Mutating a minibinder against the UPF0301 protein Nmul_A2478

The starting design was a 69-residue minibinder that lay against the UPF0301 protein Nmul_A2478, from Pseudomonadota, using its loops and three of its strands. All structures and binding outcomes here were predicted by computer, and none was measured.

Target sequence: MQSVDLTHHFLIAMPAMTDPFFAKTLTYICEHSDQGALGLVVNRPIDLTLKDLLDQLDISSDDQLTRRFPIMFGGPIQLDRGFVLHQPVGEWQSTMAVNDDVGLTTSLDILRAIANGESPRQLLVALGYSGWAPGQIEHELSRNAWLTVPASPAIIFELPAEERLTAAMRLLGVDFSSLSDEVGHA

Starting binder: MSRRRRLRMKTYRFEKDGKTFYLQALVDDDGQLVDLGLGPKDLENAEVLYENDNVVFYLLNGQIVIRRK

Predicted structure:
Amino acid sequence: MQSVDLTHHFLIAMPAMTDPFFAKTLTYICEHSDQGALGLVVNRPIDLTLKDLLDQLDISSDDQLTRRFPIMFGGPIQLDRGFVLHQPVGEWQSTMAVNDDVGLTTSLDILRAIANGESPRQLLVALGYSGWAPGQIEHELSRNAWLTVPASPAIIFELPAEERLTAAMRLLGVDFSSLSDEVGHA
Amino acid sequence: MSRRRRLRMKTYRFEKDGKTFYLQALVDDDGQLVDLGLGPKDLENAEVLYENDNVVFYLLNGQIVIRRK
Repeated sequence: MQSVDLTHHFLIAMPAMTDPFFAKTLTYICEHSDQGALGLVVNRPIDLTLKDLLDQLDISSDDQLTRRFPIMFGGPIQLDRGFVLHQPVGEWQSTMAVNDDVGLTTSLDILRAIANGESPRQLLVALGYSGWAPGQIEHELSRNAWLTVPASPAIIFELPAEERLTAAMRLLGVDFSSLSDEVGHA
Repeated sequence: MSRRRRLRMKTYRFEKDGKTFYLQALVDDDGQLVDLGLGPKDLENAEVLYENDNVVFYLLNGQIVIRRK
């Protein structure tokens, strides 16, 4: 039996997910291994803009992008720390390369670059992240707490937060429709 | 600085009140917790969940805060 690697997948919360931090969430998995998983909730804005965050860090910005750029609640761990999901992976000081295309950066250089109008092509900014113990995500999947689908970066970076969950569910439905007429076979 | 750090997930296992807990953190190639980059927080009233020579995990107002020692 071959275990599924959920890195670069979405987790779509199902009704069985009753944890208040994760109910009705779309989560992007940044790493999944036999040691557990780490991810960001990508569809829960908090009442804080990127401009507000930069001001708290004493980083000046003239860029109009930051004034209304929303910050996501990424999860309950390290809510006092910013995490920037971005394309391309780039050459930032402290980055997890999720894959060849997407990076997760925790160093201030990316925030300073954004403030200076030198932002990466695509970005999402979150406070905090989510974690799963070894075996935990697999157990939750066996209990139907989540649906999974390979992530689409466009959903993360190009849609408003309130549309992301529905768009991710459509990926799963679109995948079944693209596989054509399953009514006659199952 | 001149050197970039590649980050990966590390899972910390610890005991609290007779129960086993697991917490995931981002670490560099040497296994060290990366500097969080945000300013100091007032942690005098935070509960310590776990501490070793390198890190402290706090619980504050229902949230987990991680600090490098």

The binder's Arg5 and Leu7 made backbone hydrogen bonds along the target's Gln93 to Thr95 stretch, and its Met9, Gln24 and Leu26 lay near target Leu38, Trp132 and Phe83, respectively. Binder Ile64 paired its backbone with target Pro76 and Gln78, while binder Arg4 and Arg67 formed salt bridges with target Glu91 and Asp80. Each round mutated the best design so far, called the reference.

Round 1 was R8L+L38F+I64G: predicted binding deteriorated versus the reference. The variant could not be placed reliably, so its contacts were unknown. Binder Arg8 had only grazed the target, whereas Leu38 had rested on target Leu57, Asp80 and Arg81, and Ile64 on target Ile77. Glycine may have loosened the strand at 64, or phenylalanine may have crowded the loop.

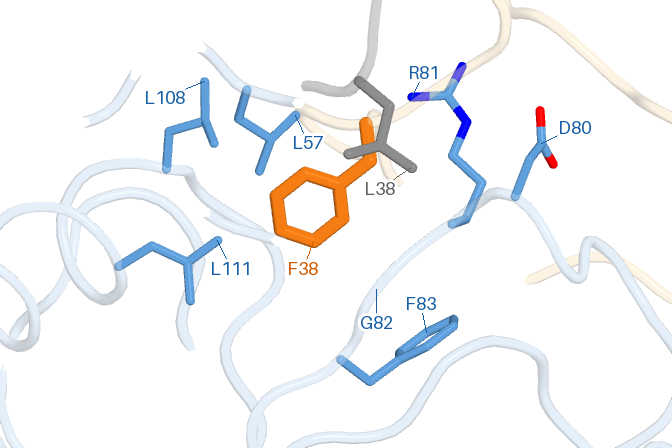
L38F near target Leu57, Asp80 and Arg81, with the old side chain gray, the new one orange and target residues blue. These views use one predicted model apiece and draw its polar contacts as dashes; a bond that most other predictions lack is treated as absent in the text.

In round 2, the R5P+M9W+K41I variant lost heavily to the reference on predicted affinity. No trustworthy pose emerged. Proline lacks an amide hydrogen, which could have disrupted binder Arg5's backbone pairing. Tryptophan may also have been too bulky for the space Met9 filled against target Glu31, Gly36, Ala37 and Leu38. Binder Lys41 had made no lasting contact.

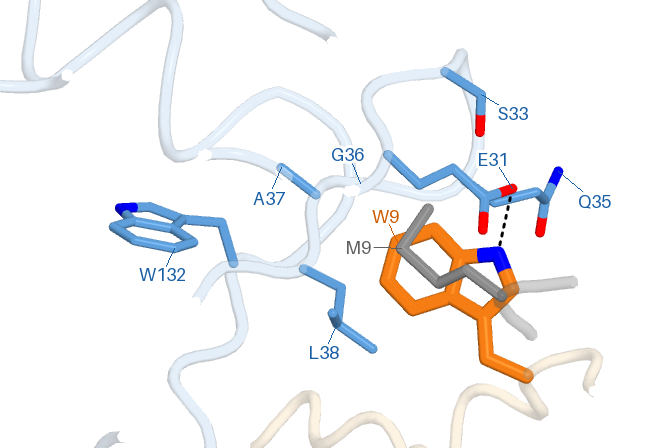
M9W beside target Glu31, Gly36, Ala37 and Leu38.

For round 3, the modeled complex suggested that V34P+G39L+Q63F tightened binding greatly, and this variant became the reference. Binder Gly39 had offered no stable contact, but Leu39 nestled among target Leu53, Gln56, Leu57, Asp80 and Leu127 and made a backbone hydrogen bond with Asp80. Binder Phe63 kept the glutamine's contact with target Leu79 and added Phe21 and Pro76, while Pro34 sat on target Ser94 as valine had. Binder Leu38 gave up target Leu57 and Asp80. Covering two greasy patches probably explained the gain, though the mutations were not tested separately.

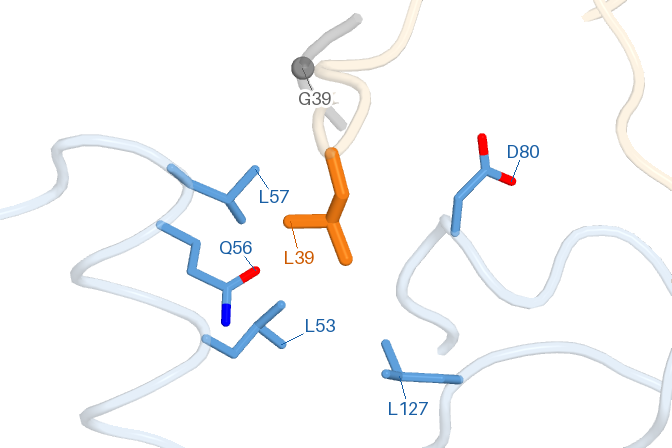
G39L among target Leu53, Gln56, Leu57, Asp80 and Leu127, with the old binder laid onto the new pose.

In round 4, L7S+T11N+L36W was expected to weaken binding sharply. Binder Trp36 reached target Leu53, Val84, Leu108 and Leu111 and hydrogen bonded to the backbone of Gly82 and Thr106, but it dropped the leucine's bond to Arg81. Binder Leu39 also lost target Leu53. Meanwhile, binder Ser7 no longer packed against target Ser94, and Asn11 lost the threonine's hydrogen bond to target Gln35. The big ring may have gained its contacts at its neighbors' expense.

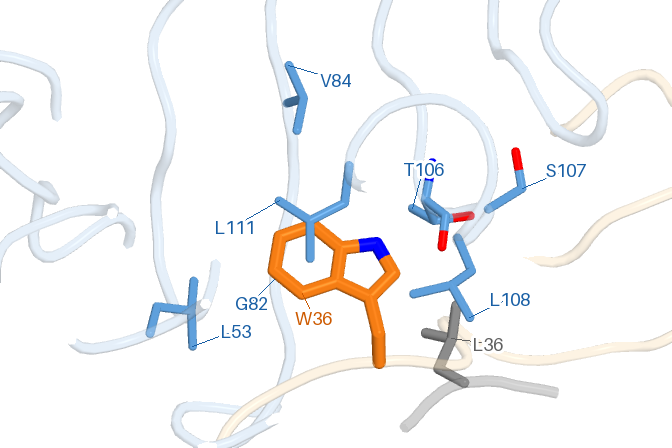
L36W near target Leu53, Gly82, Val84, Leu108 and Leu111, with the old binder laid onto the new pose.

Round 5 brought L26V+L36Q+R67S, and relative to the reference, computed binding deteriorated. On the binder's second strand, the shorter Val26 only brushed target Leu38, Phe83 and Met96. Binder Gln36 kept the backbone bond to target Arg81 but lost the leucine's packing, and Ser67 gave up the salt bridge with target Asp80. Each mutation removed something, so the cost may have been shared.

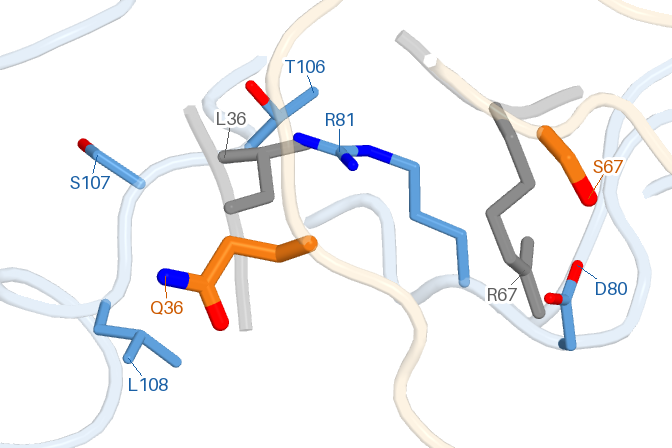
L36Q and R67S near target Asp80, Arg81, Thr106 and Ser107.

Predicted affinity following A25K+G62A+F63I, in round 6, turned out far lower. The model found no convincing placement. Binder Ala25 and Gly62 had been at the margin of contact, while Phe63 had covered target Phe21, Pro76 and Leu79. Losing that ring could have hurt, as could fitting a long, charged lysine where alanine had been.

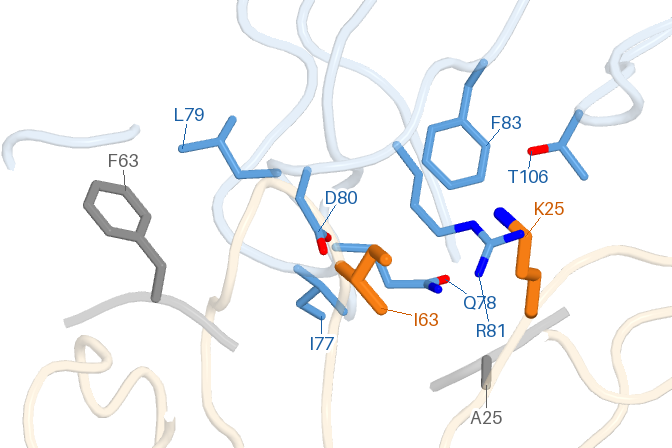
F63I and A25K near target Ile77, Gln78, Leu79 and Phe83, with the variant laid onto the earlier design's pose.

Round 7 was R8T+L39I+F63L: modeled binding fell below that of the reference. Binder Thr8 stayed peripheral, like the arginine. Binder Ile39 kept the backbone bond to target Asp80 but lost Leu57, and binder Leu63 held target Pro76 and Leu79 but lost Phe21. Both replacements were hydrophobic, suggesting that shape and reach mattered too.

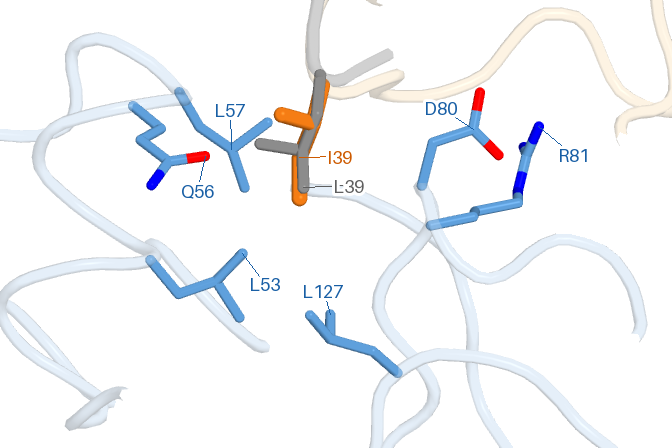
L39I among target Leu53, Gln56, Leu57 and Leu127.

Against the reference, round 8's L7G+G37D+L38D variant lost badly on predicted affinity. Its position on the target was unresolved. Glycine removed the binder side chain that had lain on target Ser94, Thr95 and Met96. Binder Gly37 had made only faint contact and Leu38 had leaned on target Arg81, so two aspartates there brought charge near target Leu57 and Asp80, possibly an unfavorable setting.

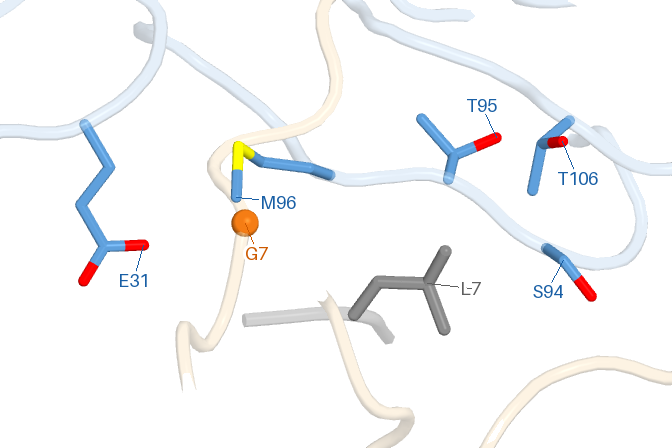
L7G beside target Ser94, Thr95 and Met96, with the variant laid onto the earlier design's pose.

In round 9, the modeled complex suggested that L7D+R8V+L36H loosened binding considerably. Binder Asp7 kept the leucine's contacts and added a hydrogen bond to target Ser94, but Val8 made no stable contact and His36 lost the backbone bond to target Arg81, along with most of its packing. The binder shifted, breaking the backbone bonds from its Arg5 to target Thr95 and its Met9 to target Glu31. The new polar contact apparently could not offset that disturbance.

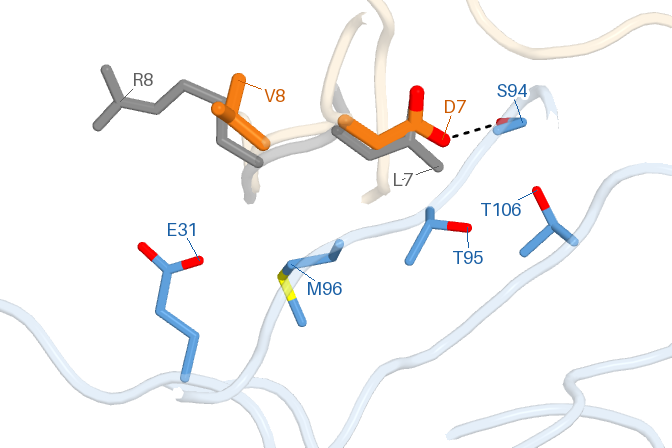
L7D and R8V near target Glu31, Ser94, Thr95 and Met96.

The prediction for round 10 was that L7S+L39V+R67T weakened binding greatly. Binder Ser7 hydrogen bonded to target Ser94 and kept its backbone pairing, but packed only against Met96. Binder Val39 lost target Leu53, Leu57 and Leu127 and the backbone bond to Asp80, probably because it was too short for the pocket. Binder Thr67 could not replace the arginine's salt bridge.

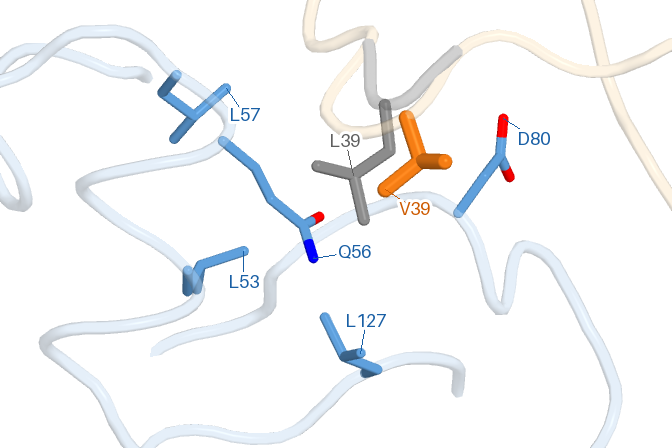
L39V near target Leu53, Gln56, Leu57, Asp80 and Leu127.

Round 11 introduced R4S+L7Y+I66M, and expected binding deteriorated relative to the reference. Binder Ser4 lost the salt bridge to target Glu91 and the contacts with Trp92 and Gln93. Binder Tyr7 no longer lay against target Met96, and nearby Arg5 lost its backbone bond to target Thr95. Binder Met66 added target Ile77 to its Gln78 contact, but the looser N-terminal segment seemed to count for more.

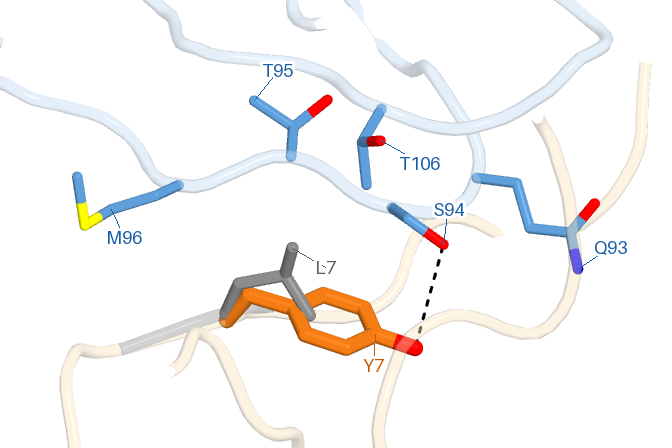
L7Y beside target Ser94, Thr95 and Met96.

In round 12, computed affinity after L7V+M9R+L39M turned out much lower. No dependable pose was available to explain it. All three positions had combined packing with backbone hydrogen bonds, binder Leu7 to target Thr95, Met9 to Glu31 and Leu39 to Asp80. Arginine might seem suited to target Glu31, but it may have put a charge against target Ala37 and Leu38.

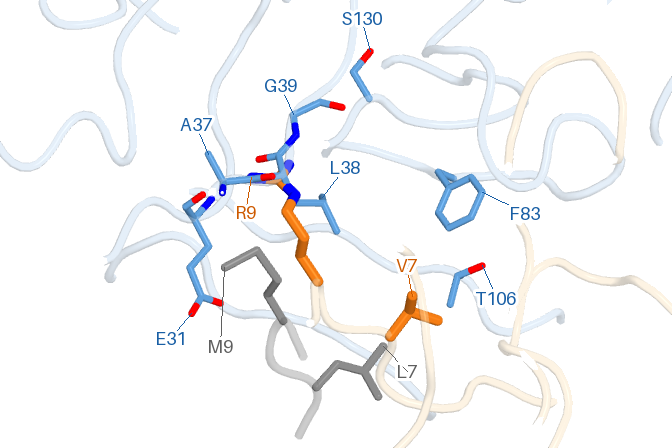
M9R and L7V near target Glu31, Ala37, Leu38 and Thr106, with the variant laid onto the earlier design's pose.

Round 13 was R4V+A25E+L38I: predicted binding dropped steeply versus the reference. Binder Val4 still touched target Glu91 but lost the salt bridge, Trp92 and Gln93. Binder Ile38 rested on target Arg81 as before, and Glu25 only skimmed target Leu38, Gln78 and Tyr129. An unpaired charge at 25 may have been costly, but the contacts did not fully explain so large a drop.

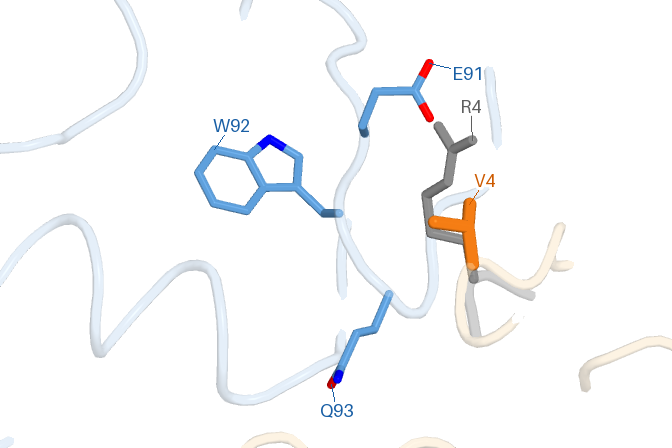
R4V beside target Glu91, Trp92 and Gln93.

Against the reference, round 14's M1R+L36D+G37N variant won on predicted affinity and replaced it. Binder Asp36 gave up the leucine's packing but kept its backbone bond to target Arg81, and it now touched Leu108 and hydrogen bonded to that residue's backbone. Where glycine had scarcely made contact, binder Asn37 hydrogen bonded to the backbone of target Gly82 and Thr106 and packed against both and Leu108. Binder Arg1 only grazed target Gln93. The likeliest explanation was that two short polar side chains satisfied exposed backbone groups on the target.

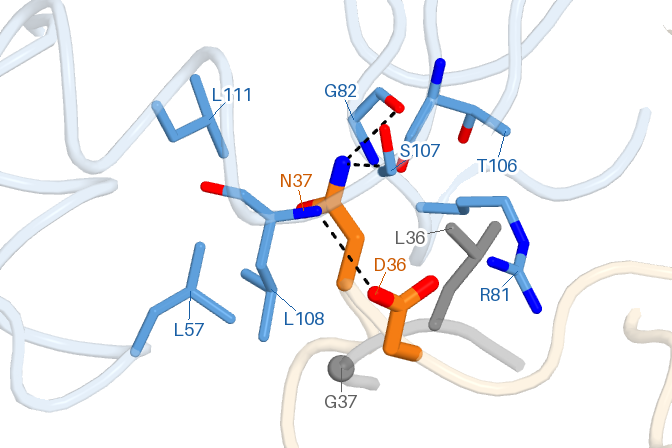
L36D and G37N near target Arg81, Gly82, Thr106 and Leu108.

For round 15, the modeled complex suggested that R3E+L39Y+I66F loosened binding versus the new reference. Binder Tyr39 stayed in the pocket but lost target Leu57 and the backbone bond to Asp80, perhaps because the ring pushed the loop out of position. Binder Phe66 added contact with target Ile77, and Glu3, like the arginine, hardly met target Gln93.

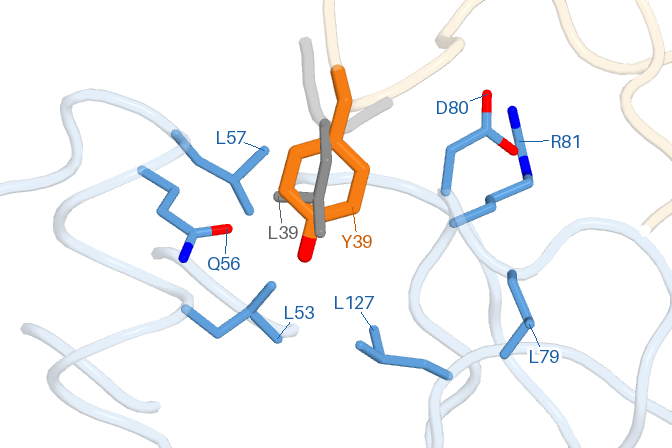
L39Y among target Leu53, Gln56, Leu57, Asp80 and Leu127.

In round 16, Q24M+N37D+L38N was expected to weaken binding substantially. Binder Met24 kept its backbone bond to target Tyr129 and added packing on Ala133, but lost the glutamine's hydrogen bond to the Trp132 backbone. Binder Asp37 lost the bonds to target Gly82 and Thr106, plausibly because aspartate cannot donate hydrogen bonds as asparagine does. Binder Asn38 moved from target Arg81 to Leu108, and Leu39 lost target Leu127 and its backbone bond to Asp80.

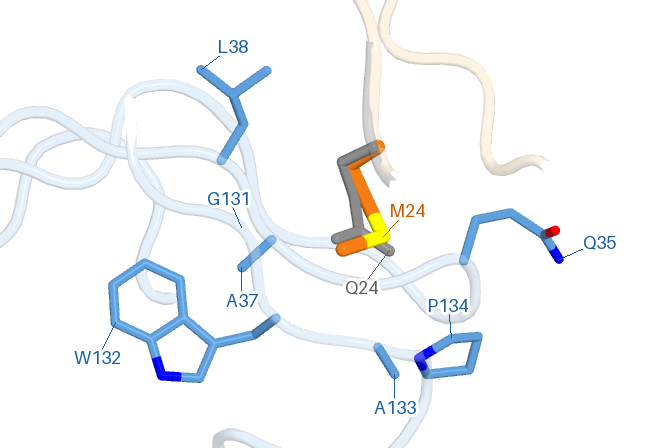
Q24M beside target Gly131, Trp132 and Ala133.

The best design overall was the round 14 variant, carrying M1R+V34P+L36D+G37N+G39L+Q63F. It was predicted to bind far better than the start, with a confidently modeled interface.

Final binder: RSRRRRLRMKTYRFEKDGKTFYLQALVDDDGQLPDDNLLPKDLENAEVLYENDNVVFYLLNGFIVIRRK

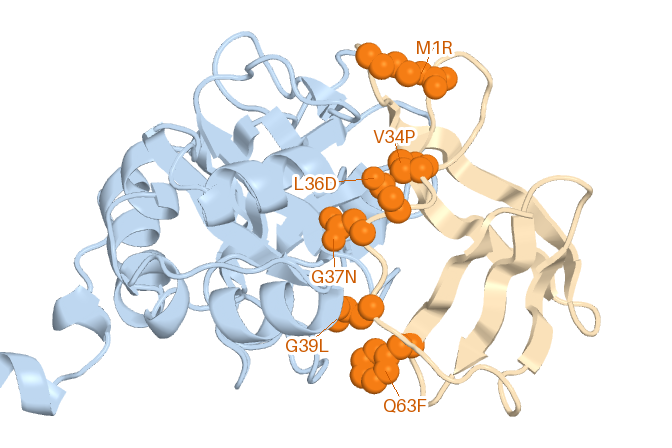
The whole final complex, with the target pale blue, the binder pale orange and side chains that differ from the start as orange spheres.

Although no mutation was tested alone, the predictions favored well-fitted hydrophobic side chains at a few binder positions: leucine at 39 for target Leu53, Leu57 and Leu127, and phenylalanine at 63 for target Phe21, Pro76 and Leu79. They also favored retaining binder Leu7, Met9, Leu26, Leu38 and Ile64, along with the backbone pairing to target Thr95, Glu31 and Pro76 to Asp80. Where the target exposed its backbone, the preferred binder residues were polar: Asp36 for Leu108, Asn37 for Gly82 and Thr106, Gln24 for Trp132 and Thr11 for Gln35. Arginines at binder positions 4 and 67, near target Glu91 and Asp80, also appeared worth keeping.

The predictions argued against variants with shorter, beta-branched or aromatic side chains at binder position 39, rings at 36, aspartate at 37 or a charge at 9 or 25, and against glycine or proline where the binder paired its backbone with the target.